# Edits to an antibody Fv against a Caldimicrobium RNA-binding protein

The target is an RNA-binding protein from Caldimicrobium, possibly a single domain of it: MCQAKIWVRVKGEEREVARDITQLEVKGDSLLLKTFFEAPKEIKGRIKEIDFLKGKVIIEADEFPQ

Starting Fv, numbered sequentially along each chain: VH: QVQLQESGPGLVKPSETLSLTCTVSGGSINSVFYDWGWIRQPPGKGLEWIGSISHNGRAYYNPSLKSRVTISVDTSKNQFSLKMNSMTAADTAVYYCARGSLDIDPKGVIELPFFFDYWGQGTLVTVSS VL: QSALTQPPSVSGAPGQRVAISCTGSSANIGATGYVHWYQQLPRTAPKLLIYGNSKRASGVPDRFSGSQSGTSASLVITGLQPEDEADYFCQSIDDSLNAYVFGTGTKVTVL

In silico complex, binder last:
Amino acid sequence: MCQAKIWVRVKGEEREVARDITQLEVKGDSLLLKTFFEAPKEIKGRIKEIDFLKGKVIIEADEFPQ
Amino acid sequence: QVQLQESGPGLVKPSETLSLTCTVSGGSINSVFYDWGWIRQPPGKGLEWIGSISHNGRAYYNPSLKSRVTISVDTSKNQFSLKMNSMTAADTAVYYCARGSLDIDPKGVIELPFFFDYWGQGTLVTVSS
Amino acid sequence: QSALTQPPSVSGAPGQRVAISCTGSSANIGATGYVHWYQQLPRTAPKLLIYGNSKRASGVPDRFSGSQSGTSASLVITGLQPEDEADYFCQSIDDSLNAYVFGTGTKVTVL
């Protein structure tokens, strides 16, 4: 099953903040990350880059999510 | 409507370099939601992915061809290109450019399977002395 | 040798059902869980037909359907029509090769 790994980039530093993401919803300057069984997680930022082969999504943001 | 068109020579001599360009119209190549691929098909045979490039110039290649392939993008011309060194008769094929896309619906919901949704009409490249 | 195997040909009379298998492995269909299908009419470029296992591309009739289970996928054409005569290719990602891979192709003949 193809599942995304979500990374957040803040001032050049990247951290993986989620994996096994099945859907993303773009809501302006925010993203809602969805998994199969968990409540959606919201991240403020914009998609900057997608590695289609690796299923890696890089979100550029002003701060890392808690 | 997005359209892709291949251009370049139809005949290449053995050991020489193939250069092809794909011109994209009806949409911008400069988008994080797409990447841009080259796929070939030897006559009467199946499809082989050669490589792809993102709007920001990050290219990735079929490992079987990587040593002799370079893909580049020129966002100001809305074009991307293929260079393949050391051509042989086995490289005779129709060469397609194609847009790689993910599933995004009108609400902005994205699923991450990757597929090629628009293709150029293809250009036959024959490798012969 | 291709990472995704399809039968070389299938045939049916108008109105009949044909099915095209796409057999992969744990490194591709089994790892990603997604298969896409392309139709290639004679002397034309491939055209997206089915994506994400079962979703029809714009303009594709509902007589085309797809499914995926384990390391394999299937494309089914019901109500076969003469214009369905074409080559059909499945496509996935292979994690071990780090590459997009296409199936070997199936020629559908309408009798």

All structures and binding effects described here are predicted by computation, and none has been measured.

Trial 1. With heavy p.Leu112Lys, predicted affinity is far lower than for the starting design, the initial reference. Heavy Leu112, in CDR-H3, rests against target Ala4 and Val57, whereas the lysine variant cannot be placed reliably on the target. This nonpolar patch probably cannot accommodate a charge.

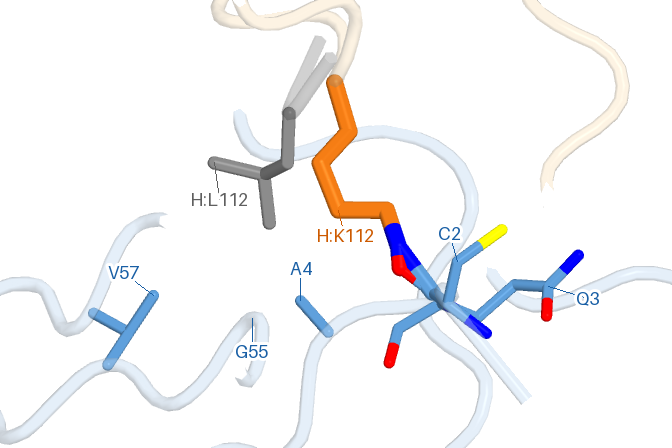
Heavy p.Leu112Lys near target Ala4 and Val57, with the old side chain gray, the new one orange and target residues blue. Only one of the repeated predictions is pictured each time, with dashes for its possible hydrogen bonds; only those that persist from model to model count as bonds in the text.

Trial 2. Heavy p.Lys107Tyr + p.Val109Trp + p.Phe114Met comes out far behind in the prediction. In the reference, these CDR-H3 residues respectively graze target Glu25 and Val26, lie against Gln23 and Glu25, and contact Phe52. No dependable complex emerges for the variant. Added bulk or the loss of an aromatic contact could be responsible, but the edits cannot be separated.

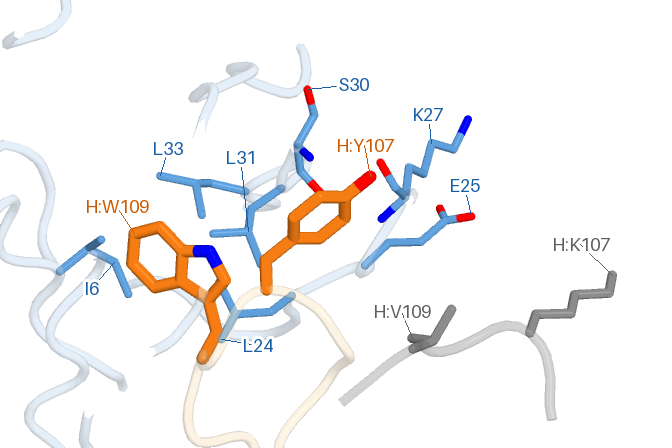
Heavy p.Val109Trp and p.Lys107Tyr near target Leu24, Glu25 and Lys27, with the variant overlaid on the reference pose.

Trial 3. Heavy p.Phe33Leu + p.Arg58His + light p.Thr32Phe lowers predicted affinity. Heavy Arg58, in CDR-H2, forms salt bridges with target Glu49 and Asp51, which the shorter, mostly neutral histidine only brushes. Heavy Leu33 retains just one of phenylalanine's faint contacts, with target Phe52. Light Phe32 keeps a backbone hydrogen bond to target Cys2 but loses the one to Met1. The missing salt bridges are a plausible cause, though not an isolated one.

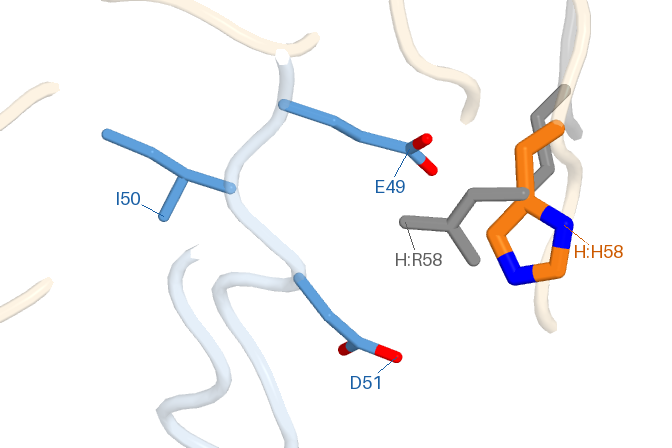
Heavy p.Arg58His beside target Glu49, Ile50 and Asp51.

Trial 4. Heavy p.Asp35Glu leaves predicted affinity about level. Either acid at this CDR-H1 position sits against target Phe52. Small gains and losses elsewhere may cancel: heavy Tyr60, for example, meets target Asp51, while light Thr32 loses its backbone bond to target Cys2.

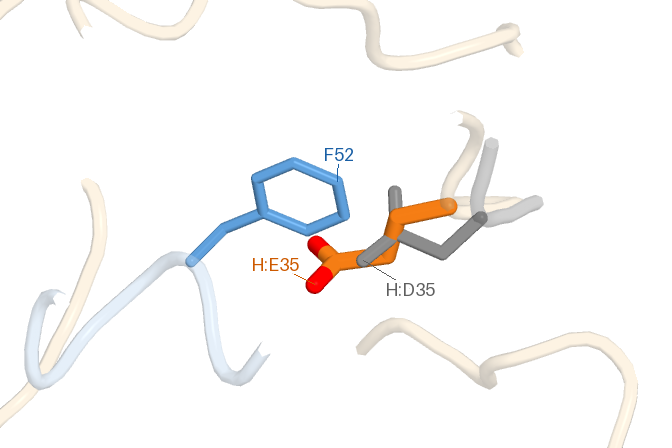
Heavy p.Asp35Glu beside target Phe52.

Trial 5. Light p.Ile93Leu comes out behind in the prediction. Both isomers contact target Leu53 from CDR-L3, and the variant even adds contacts elsewhere, so the contacts do not explain the loss. Isoleucine's branching may simply fit better.

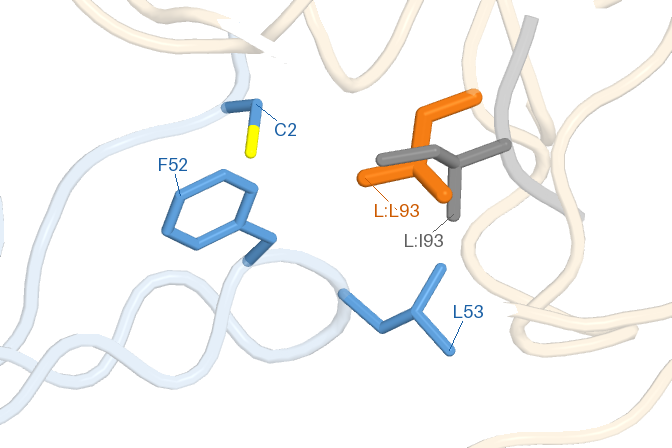
Light p.Ile93Leu near target Phe52 and Leu53.

Trial 6. For heavy p.Ser101Thr, the prediction is essentially unchanged. The CDR-H3 serine only skims target Phe52, and threonine makes no lasting contact, suggesting that little depends on this touch.

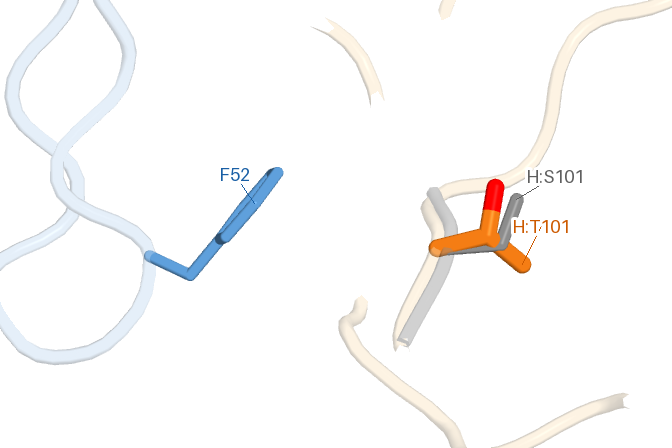
Heavy p.Ser101Thr near target Phe52.

Trial 7. Predicted affinity is much lower with heavy p.Ile110Val + p.Leu112Glu + light p.Ile93Ala, and the binding geometry becomes uncertain. In the reference, heavy Ile110 makes a backbone hydrogen bond with target Leu24, and light Ile93 contacts target Leu53. Two of the edits trim nonpolar side chains. The third again brings a charge to target Ala4 and Val57, which by analogy with trial 1 might be enough alone.

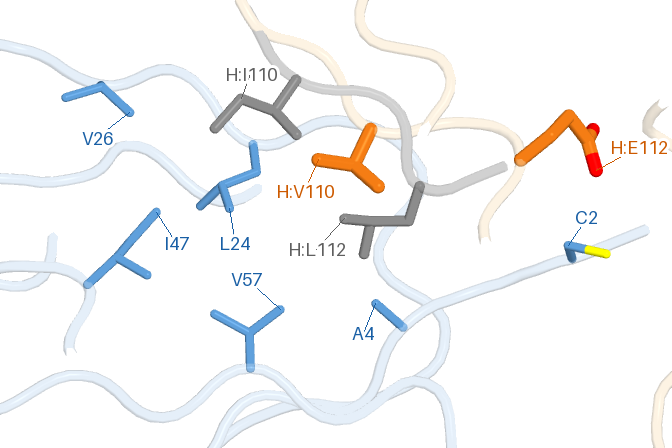
Heavy p.Ile110Val and p.Leu112Glu near target Ala4, Leu24, Val26 and Val57.

Trial 8. Light p.Gly30Leu comes out about even with the reference in the prediction. Neither residue at this CDR-L1 position engages the target consistently, so the added side chain probably has nothing to grip.

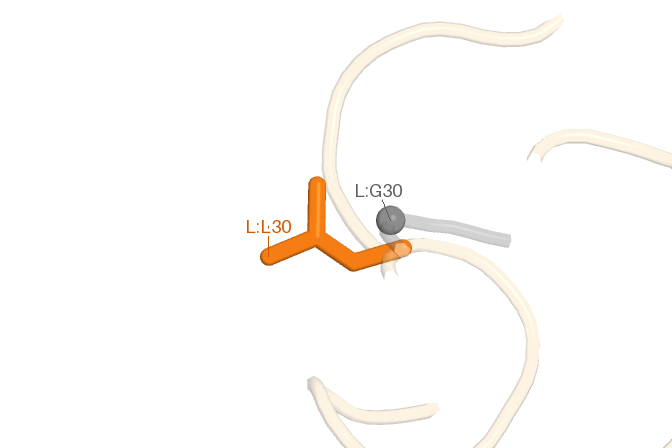
Light p.Gly30Leu, with no target residue close enough to be drawn.

Trial 9. Heavy p.Tyr34Lys + p.Gly108Ser + light p.Tyr100Phe falls behind in the prediction. Heavy position 34 stays marginal to target Phe52, and heavy Ser108 preserves glycine's backbone bond to target Val26. Light Phe100 keeps its contact with target Leu53 and adds Phe52. Heavy Glu111 no longer lies against target Gln23, but the contacts point to no clear cause.

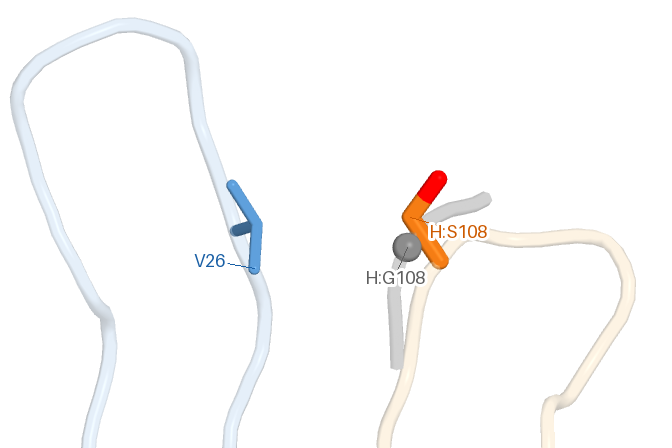
Heavy p.Gly108Ser beside target Val26.

Trial 10. Heavy p.Tyr34Ser makes no appreciable difference to predicted affinity. Tyrosine and serine alike sit at the fringe of target Phe52, so this CDR-H1 ring appears dispensable.

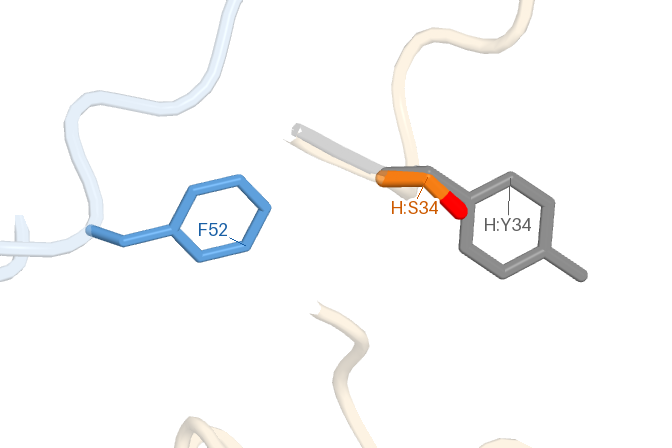
Heavy p.Tyr34Ser near target Phe52.

Trial 11. Light p.Asn98Thr comes out ahead in the prediction and becomes the reference. The CDR-L3 asparagine only grazes target Leu53 and Lys54, whereas threonine settles against Lys54, perhaps because its methyl group suits the lysine's hydrocarbon stem. Heavy Asn56 and Tyr60 gain hydrogen bonds to target Glu49 and Asp51, respectively. Heavy Phe33 closes on target Ile50 as heavy Val32 leaves Ile47. The benefit may therefore extend across the interface.

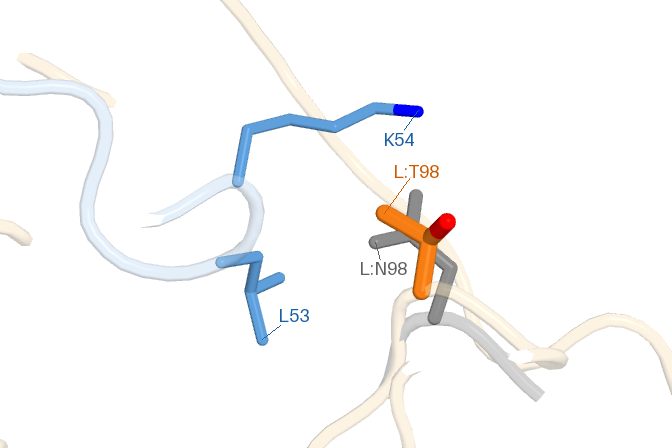
Light p.Asn98Thr beside target Leu53 and Lys54.

Trial 12. Heavy p.Ser101Ala + p.Gly108Pro + p.Ile110Val gives far lower predicted affinity, with no reliable placement on the target. In the reference, heavy Gly108 and Ile110 pair through their backbones with target Val26 and Leu24. Proline restricts the backbone and lacks an amide hydrogen, so it may disrupt this strand pairing, although it is not tested alone.

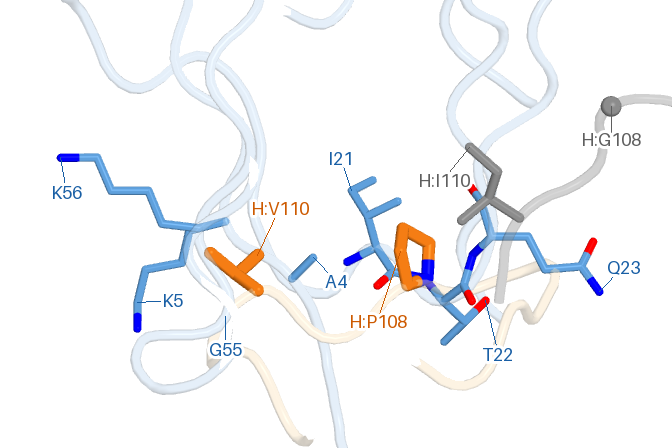
Heavy p.Ile110Val and p.Gly108Pro with target Ile21, Thr22 and Gln23 among the residues shown, the variant overlaid on the reference pose.

Trial 13. Heavy p.Asp35Glu, now combined with light Thr98, raises predicted affinity and is carried forward. Glutamate keeps the contact with target Phe52 and adds a hydrogen bond to its backbone, despite approaching the like charge of target Asp51. Light Thr98 also gains a hydrogen bond to target Lys54. The same edit is neutral in trial 4, which suggests that the extra reach helps only with the interface as adjusted by Thr98.

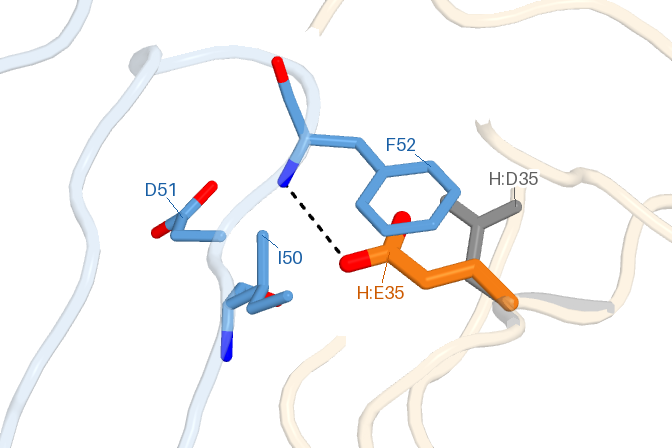
Heavy p.Asp35Glu beside target Ile50, Asp51 and Phe52.

Trial 14. Heavy p.Gly108Asp + light p.Ala31Ile + p.Ala99Leu comes out far behind in the prediction and yields no trustworthy complex. In the reference, heavy Gly108 bonds to the backbone of target Val26, while light Ala31 and Ala99 brush target Cys2 and Leu53, respectively. All three edits enlarge small residues, so crowding is possible, as is repulsion between the aspartate and target Glu25.

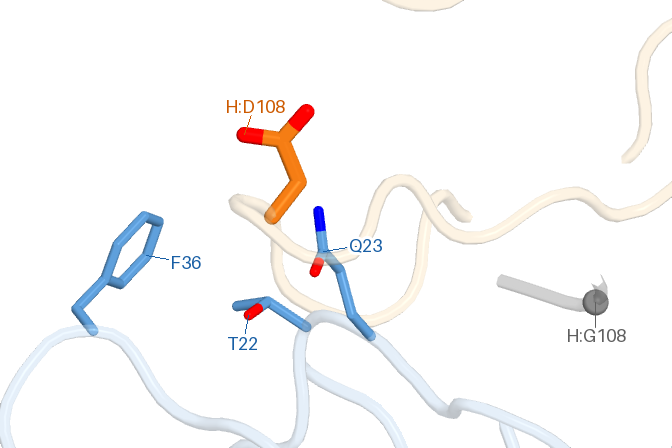
Heavy p.Gly108Asp with target Thr22, Gln23 and Phe36, the variant overlaid on the reference pose.

Trial 15. Predicted affinity is higher with heavy p.Asp103Ser + p.Glu111Leu + p.Pro113Ile, which becomes the reference. Heavy Leu111 gives up glutamate's hydrogen bond to target Gln23 but still lies against it. Heavy positions 103 and 113 make no stable target contact before or after. Heavy Leu112 gains a backbone bond to target Thr22 and firmer contact with Val57, while light Thr98 loses its hydrogen bond to target Lys54. Removing proline may let the strand pairing extend, and removing two acids may suit the acidic groups nearby on the target, but no single edit can be credited.

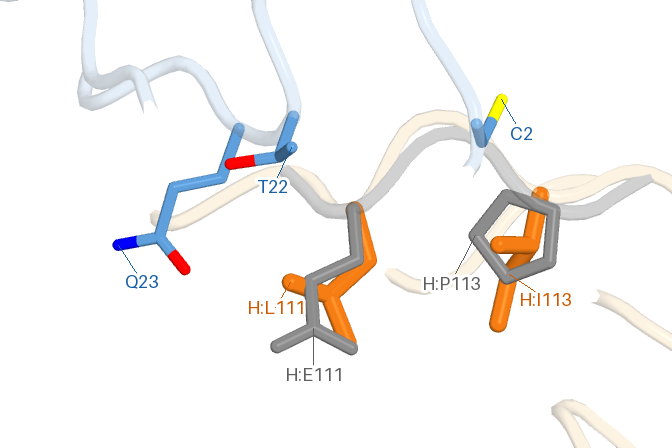
Heavy p.Glu111Leu and p.Pro113Ile near target Cys2, Thr22 and Gln23.

The best design overall carries heavy p.Asp35Glu + p.Asp103Ser + p.Glu111Leu + p.Pro113Ile + light p.Asn98Thr. It comes out far ahead of the start in the prediction, and its interface is modelled with confidence.

Final sequence: VH: QVQLQESGPGLVKPSETLSLTCTVSGGSINSVFYEWGWIRQPPGKGLEWIGSISHNGRAYYNPSLKSRVTISVDTSKNQFSLKMNSMTAADTAVYYCARGSLSIDPKGVILLIFFFDYWGQGTLVTVSS VL: QSALTQPPSVSGAPGQRVAISCTGSSANIGATGYVHWYQQLPRTAPKLLIYGNSKRASGVPDRFSGSQSGTSASLVITGLQPEDEADYFCQSIDDSLTAYVFGTGTKVTVL

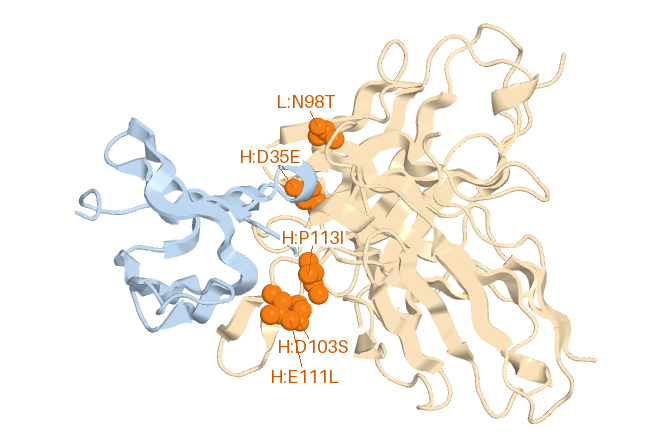
The final complex, with the target pale blue, the binder pale orange and side chains that differ from the start as orange spheres.

The predictions favor a CDR-H3 that runs along the target's strand, with the backbones of heavy Gly108, Ile110 and Leu112 bonding to target Val26, Leu24 and Thr22. Heavy position 112 is best kept nonpolar, facing target Ala4, Leu24 and Val57.

They also favor hydrophobic cover around the target's short helix. Heavy Phe33, Leu102 and Phe114 share target Ile50 and Phe52, while heavy Trp49 and Tyr60 and light Ile93 and Tyr100 surround target Leu53. Polar partners complete the site: heavy Arg58 for target Glu49 and Asp51, threonine at light 98 for target Lys54 and, together with that threonine, glutamate at heavy 35 for the backbone of target Phe52.

The predictions disfavor a charge at heavy 112 and leucine in place of light Ile93. Replacing heavy Gly108 or Arg58, or enlarging heavy Val109, also warrants caution, although that evidence comes only from combined edits.